# Substitutions in a minibinder against FlgB

The target is the bacterial flagellar basal body rod protein FlgB.

Target sequence: MSLFYGNGVALTEKTLDLLWGRQNLTVNNIANVDTPNYKSKYLTFENELLHRISTAEQGGRKKVAIGNAIQSQRARIHSTKNESSRLDGNNVDMDQEQVELVKTTYAYQYMVNSVNNDLRRLMAAAKSF

Starting binder sequence: SEEEIERIKELARKHKPGVEEGLAELERARARNPRSPEVRALLQEAIASRRRDIEQLREIIAQ

Computed backbone of the complex, before any changes:
């Protein structure tokens, strides 16, 4: 399915923005693994966004309602308050950060690949003439 | 359509600077030389992935 059909462009733009924000938080957590009193941060958006879109669809709502749900979605940034056994007060969990880095790295790459594939299909269709 | 192609290019132009800043953040994290070999390897993998993403975005813009 083309990412640029209907609300697809808006969804793609929002998803890229949110994945970019998530990657930066994960990288900052990793960079601060030795920073005293640092508390890790993380970003959520997927479940809230999917719920808002689903609610708009179930109400029999038009394309506009789904578009509004996408446009209004914001990053939810959370500061962890996990108890830390470290004497320096840092609560960065490197195992968790490594998992998040891998997941975010490939999610963003997947989105960029999907955009490029859509472009190549459109260009191939245009060049057939 | 030509409109769809231009929308894709505009999306790429809009987001490429963000990907470049993300790469810069990864490079700064790598420059801190984390002690864990596993963390260093993951940072290098993420850097390589972002460089590939930047190249793909550049290609999209040039089409």
């Amino acid at each position: 399915m083309s990412l640029f059909y209907g609300n697809g462009v808006a969804l793609t733009e929002k998803t890229l923005d949110l994945l970019w924000g998530r990657q930066n938080l994960t990288v900052n957590n990793i960079a601060n693994v030795d920073t005293p009193n640092y508390k890790s941060k993380y970003l959520t958006f997927e479940n809230e966004l999917l719920h808002r879109i689903s609610t708009a669809e179930q109400g029999g709502r038009k394309k506009v309602a789904i578009g509004n749900a996408i446009q209004s979605q914001r990053a939810r940034i959370h500061s962890t308050k996990n108890e830390s056994s470290r004497l320096d007060g840092n609560n960065v969990d490197m195992d968790q950060e490594q998992v998040e880095l891998v997941k975010t790295t490939y999610a963003y790459q997947y989105m960029v690949n999907s955009v490029n594939n859509d472009l190549r299909r459109l260009m191939a269709a245009a060049k057939s003439f | 359509s030509e409109e769809e192609i231009e929308r894709i290019k505009e999306l790429a132009r809009k987001h490429k600077p963000g990907v470049e800043e993300g790469l810069a953040e990864l490079e700064r994290a790598r420059a801190r030389n984390p002690r864990s070999p596993e963390v260093r390897a993951l940072l290098q993998e993420a850097i390589a992935s972002r460089r590939r993403d930047i190249e793909q975005l550049r290609e999209i813009i040039a089409q």

All structures and outcomes here are computed rather than measured, so real binding may differ.

## 1. Candidate E45Q

Under E45Q, predicted affinity for the target holds steady. Glu45, on the binder's second helix, hydrogen-bonds to target Tyr106, while glutamine finds no lasting partner. That bond appears dispensable, and the starting design stays.

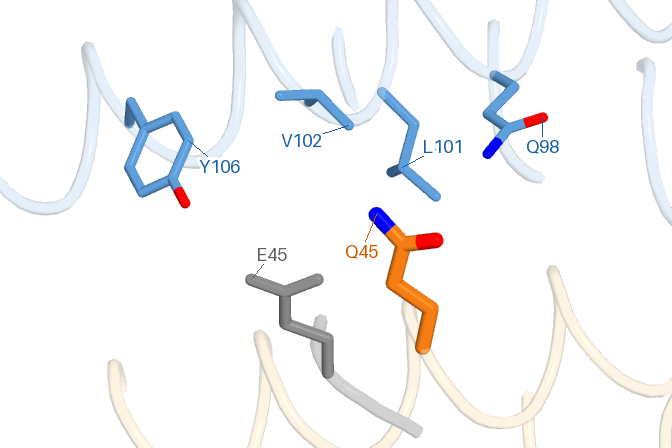
E45Q, with the old side chain in gray, the new one in orange, and target Gln98, Leu101, Val102 and Tyr106 in blue. These views use one predicted model apiece and draw its polar contacts as dashes; the text follows the consensus of the predictions, so the two can differ.

## 2. Candidate G22V, E25N

Following G22V and E25N, the modelled complex shows improved binding. On the binder's first helix, Gly22 and Glu25 only graze the target. Val22 now packs against target Trp20 and Gln23, and Asn25 hydrogen-bonds to target Asn24. Valine plausibly fills space that glycine leaves empty, though either substitution could account for the gain. Both carry forward.

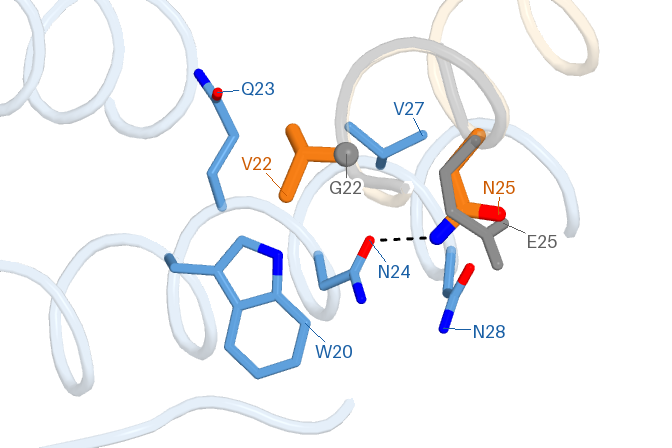
G22V and E25N beside target Trp20, Gln23, Asn24 and Val27.

## 3. Candidate K14R, E21D, R32L

The computed verdict on K14R, E21D and R32L is neutral for binding. Arg14 preserves the salt bridge to target Glu13, while the shorter Asp21 nearly loses touch with target Trp20. Leu32 still rests on target Ala31 but cannot make arginine's hydrogen bond to its backbone. None is kept.

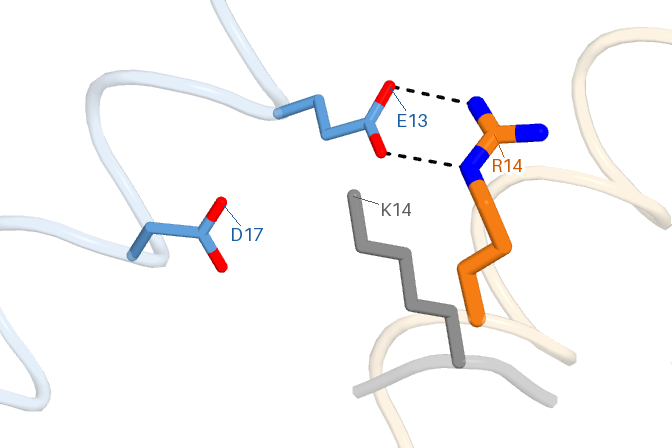
K14R with target Glu13 and Asp17.

## 4. Candidate K14Q, V19F, I60L

The K14Q, V19F, I60L variant is predicted to bind far worse than the best design so far. Beforehand, binder Lys14 pairs with target Glu13, Val19 meets target Tyr108, and Ile60 lies against target Asn116 and Leu119. The variant cannot be placed reliably on the target, so contacts cannot explain the loss. It is dropped.

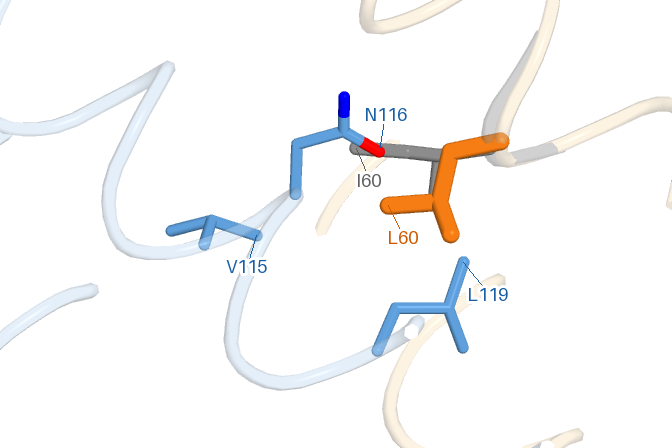
I60L, overlaid on the earlier design's pose, with target Val115, Asn116 and Leu119.

## 5. Candidate I8V, V19I, L42H

Under I8V, V19I and L42H, expected affinity goes up. The smaller Val8 keeps target Leu119 but releases Asp118, and Ile19 stays against target Tyr108. On the second helix, His42 reaches target Val102 as well as Gln98. A ring with polar nitrogens may suit that mixed surface, but its contribution is not isolated. All three carry forward.

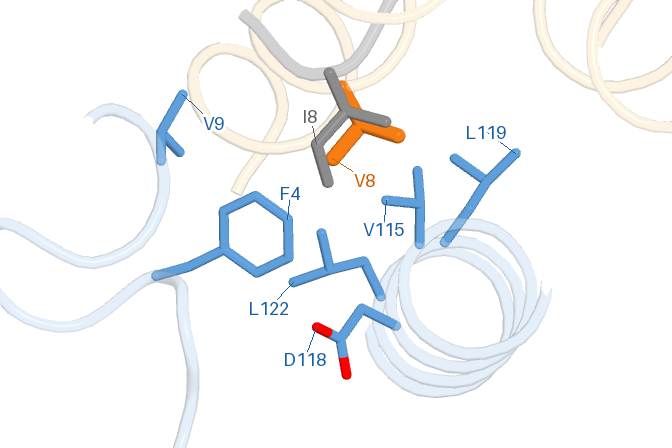
I8V among target Val9, Asp118, Leu119 and Leu122.

## 6. Candidate D53Y

Following D53Y, the complex shows impaired binding in the prediction. Binder Asp53 sits against target Val112. Tyrosine extends to target Gln109 and Asn113 and adds a backbone hydrogen bond with Asn116, but binder Ile19 loses target Tyr108. The large ring may disturb the fit elsewhere, and Asp53 stays.

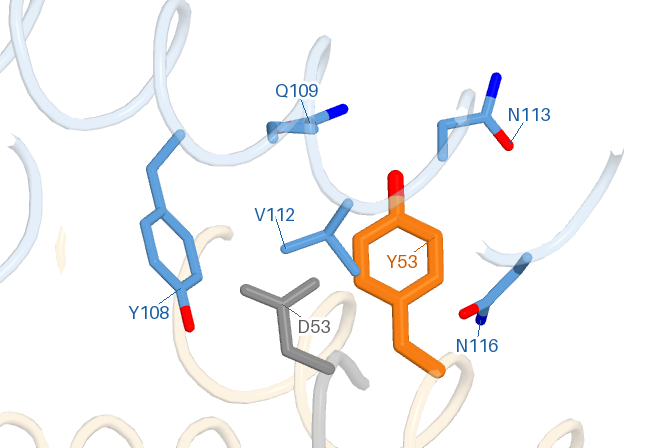
D53Y with target Tyr108, Gln109, Val112, Asn113 and Asn116.

## 7. Candidate G18N

For G18N, the predicted verdict is strongly stabilizing for binding. Asn18 retains glycine's backbone hydrogen bond to target Trp20 and adds packing against that residue. Nearby, binder His15 gives up packing on target Glu13 to pack and hydrogen-bond with target Tyr108, and binder Val8 reaches target Val9. Covering the tryptophan probably helps seat the first helix. This becomes the best design so far.

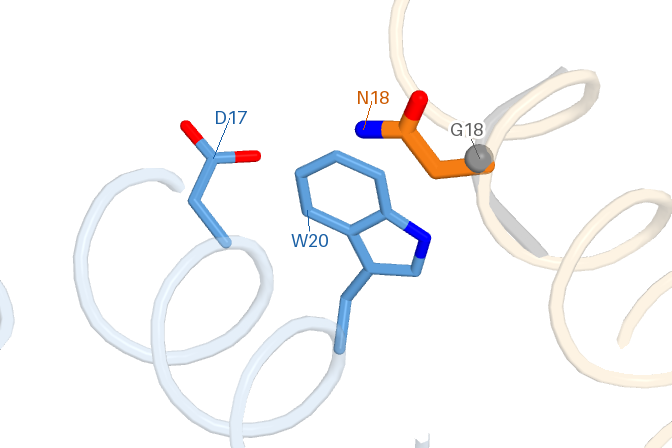
G18N beside target Asp17 and Trp20.

## 8. Candidate K14N

As modelled, the K14N variant binds neither better nor worse than the best design so far. Short, uncharged asparagine loses lysine's salt bridge and only brushes target Glu13, suggesting that this charge pair adds little. Lys14 stays.

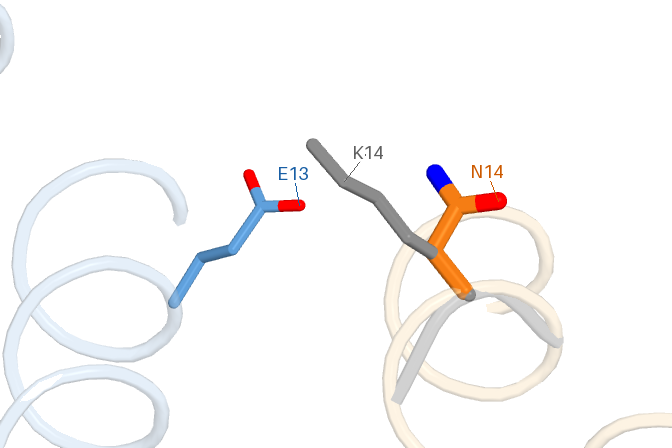
K14N with target Glu13.

## 9. Candidate R7V, L43W, A46L

Under R7V, L43W and A46L, computed affinity goes down. Val7 touches target Phe4 as well as Val9, Trp43 trades target Leu101 for Ile30, and Leu46 spreads beyond target Thr105 to Leu101 and Val102. Meanwhile binder His15 stops packing against target Tyr108. Extra bulk on the second helix may unsettle the first, and the set is dropped.

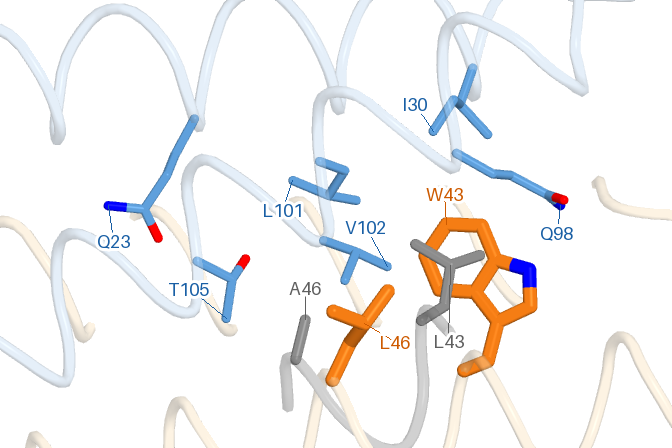
A46L and L43W with target Ile30, Leu101, Val102 and Thr105.

## 10. Candidate S1E, L11Q, E38K

Following S1E, L11Q and E38K, predicted binding is unchanged. Glu1 reaches target Ala126, while Gln11 keeps target Glu13 but loses Val115. Binder position 38 hardly meets target Gln98 with either charge, which may be why the reversal is tolerated. None is kept.

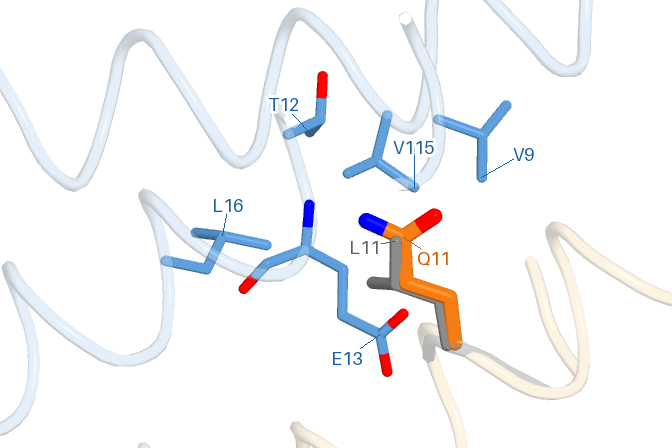
L11Q with target Glu13, Leu16 and Val115.

## 11. Candidate R7Q, V22L, Q56F

Together, R7Q, V22L and Q56F are computed to be strongly destabilizing for binding. Gln7 lets go of target Val9, and Leu22 exchanges target Asn24 for Tyr108. Phe56 forfeits the hydrogen bond to target Asn113 and moves from Val112 to Asn116, Leu119 and Arg120. Binder His15 also loses its bond to target Asp17. Lost polar pairing may matter, but no single cause is isolated. The set is dropped.

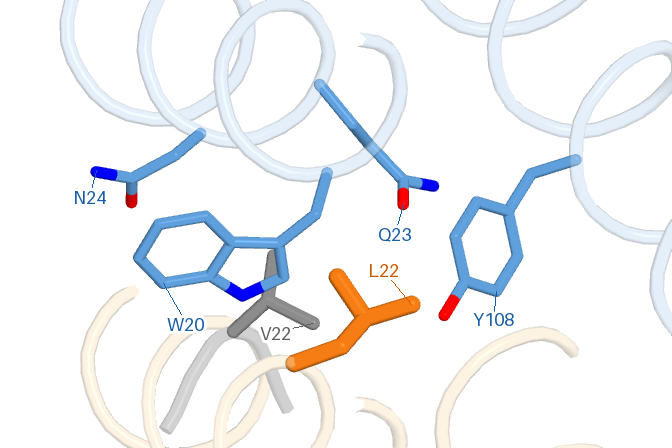
V22L among target Trp20, Gln23, Asn24 and Tyr108.

## 12. Candidate I5L, L11F, E38K

The I5L, L11F, E38K variant looks, in the prediction, like a far worse binder than the best design so far. The binder shifts on the target. Leu5 loses isoleucine's hydrophobic contact with target Leu122 and Met123, Phe11 leaves target Glu13 for Leu119 while keeping Val115, and Lys38 has no stable partner. Altered side-chain shapes on the first helix may drive the movement. None is kept.

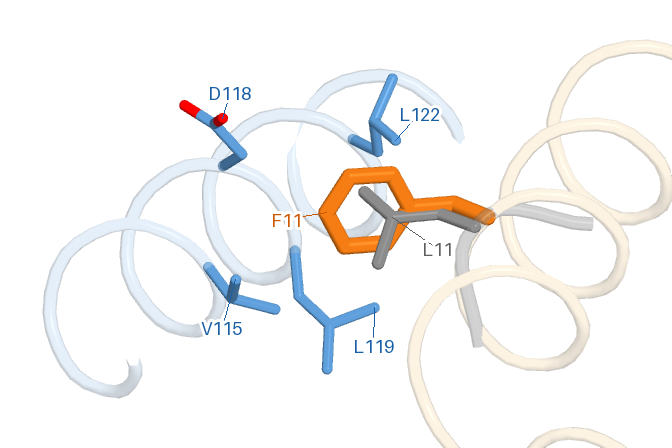
L11F, with the old binder overlaid on the new pose, near target Val115, Asp118, Leu119 and Leu122.

## 13. Candidate V22D, L43K, D53F

Under V22D, L43K and D53F, expected affinity falls steeply. Asp22 hydrogen-bonds to target Trp20 and Asn24 in place of valine's packing, Lys43 loses target Leu101, and Phe53 leaves target Val112 for Thr105, Tyr108 and Gln109. Charges are costly to remove from water and may be poor replacements for hydrophobic contacts, though the new ring could also contribute. The set is dropped.

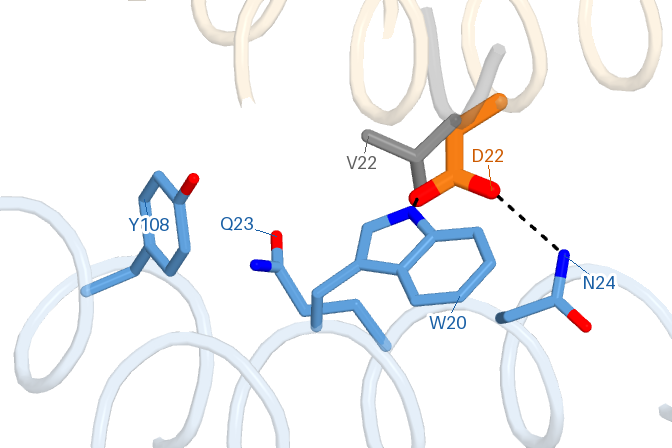
V22D with target Trp20, Gln23, Asn24 and Tyr108.

## 14. Candidate K14F, V39I, Q56E

Following K14F, V39I and Q56E, modelled binding is severely impaired. Phe14 touches target Glu13 without a salt bridge, and Ile39 loses target Met94. Glu56 leaves target Val112 and Asn113 for a hydrogen bond to Asn116 and a salt bridge to Arg120. The binder shifts, and its Glu4 and Ile5 come off target Leu122, so the new pairing may come at the expense of the overall fit. None is kept.

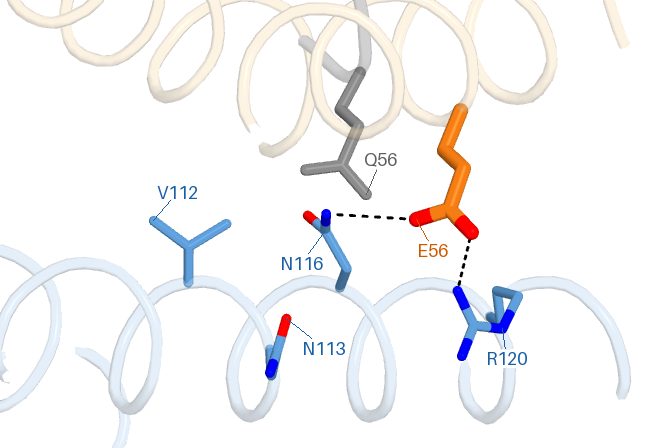
Q56E with target Val112, Asn113, Asn116 and Arg120.

## 15. Candidate L11F

For L11F alone, the predicted verdict is strongly destabilizing for binding. Phenylalanine keeps leucine's partners, target Glu13 and Val115, and adds Thr12 and Leu16. However, binder Arg7 and Val8 lose target Val9, and binder His15 loses target Leu16. The ring seems to displace its neighbors and may also have hurt candidate 12. Leu11 stays.

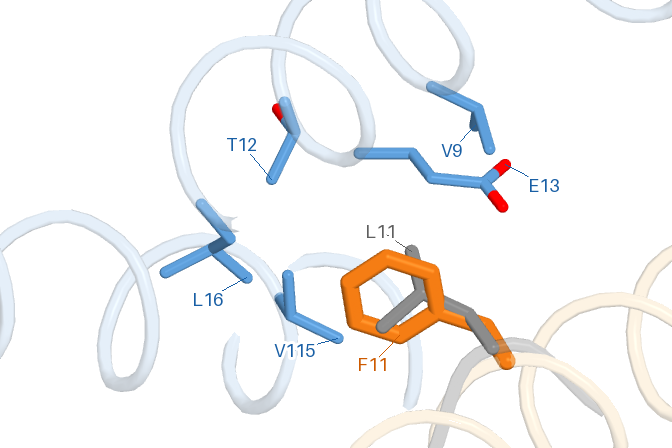
L11F among target Val9, Thr12, Glu13, Leu16 and Val115.

## 16. Candidate L26F

The L26F variant is expected to bind much more weakly than the best design so far. Phe26 retains target Val27 and reaches Leu101, but binder His15 loses both its packing and its hydrogen bond with target Tyr108. The ring is probably too large for this site, and Leu26 stays.

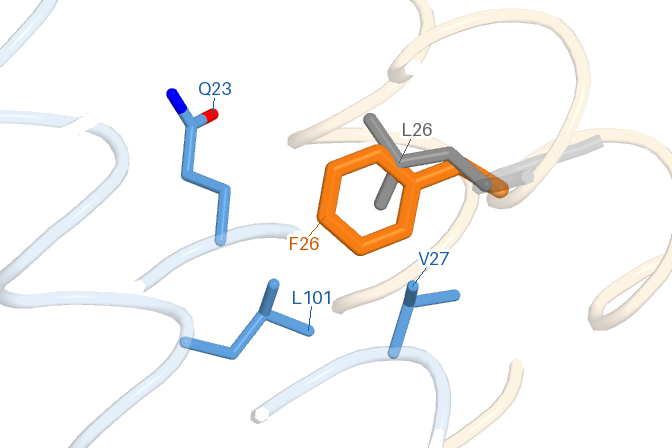
L26F with target Gln23, Val27 and Leu101.

## 17. Candidate A29K, A46Q

Under A29K and A46Q, predicted affinity drops sharply. Lys29 lies against target Val27 and Ala31, which alanine only skims. Gln46 replaces alanine's packing on target Thr105 with a hydrogen bond and reaches Leu101. Binder His15 loses its packing on target Tyr108, and binder Glu21 its hydrogen bond to target Trp20. Either longer side chain may crowd the interface, and neither is kept.

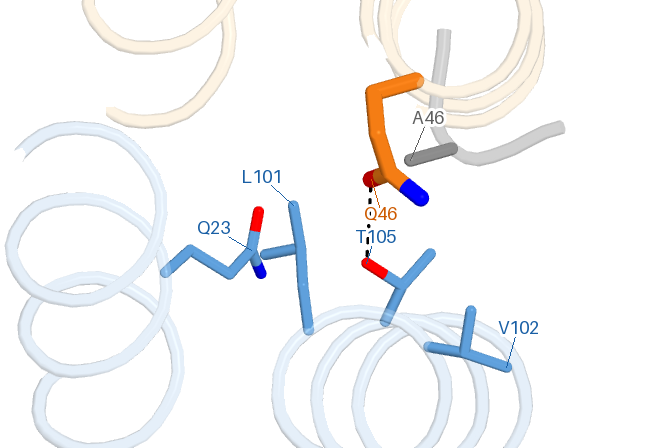
A46Q with target Gln23, Leu101, Val102 and Thr105.

## The best design and what FlgB favors

Candidate 7 is the best overall. It carries I8V, G18N, V19I, G22V, E25N and L42H, and is predicted to bind far better than the starting design.

Final sequence: SEEEIERVKELARKHKPNIEEVLANLERARARNPRSPEVRAHLQEAIASRRRDIEQLREIIAQ

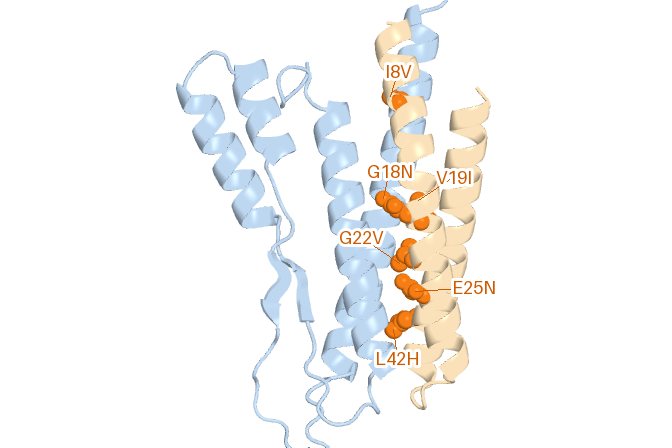
The final complex, with the target in pale blue, the binder in pale orange, and side chains that differ from the start as orange spheres.

The predictions favor modest side chains around target Trp20, Gln23 and Asn24. Binder Asn18 has the clearest support, while Val22 and Asn25 help as a pair. Binder His15 links target Asp17 and Tyr108, and its Tyr108 contact erodes in several poorer candidates. Aliphatic binder residues Ile5, Val8, Ile19 and Leu26 cover target Leu122, Leu119, Tyr108 and Val27, respectively.

On the second helix, the favored design sets Val39, His42 and Leu43 against the target surface from Met94 to Val102, and small Ala46 against target Thr105. Binder Gln56 hydrogen-bonds to target Asn113, while Leu57 and Ile60 cover target Val112, Val115 and Leu119. These preferences rest on grouped substitutions or on contacts alone. The salt bridge from binder position 14 and the hydrogen bond from position 45 appear optional.

The predictions disfavor phenylalanine at binder positions 11 and 26 and tyrosine at 53. Less certainly, they disfavor charge at 22 and 43, longer side chains at 46, and replacing Gln56. Overall, they favor filling small gaps while preserving neighboring contacts, since bulkier residues here often gain local contact yet lower predicted affinity.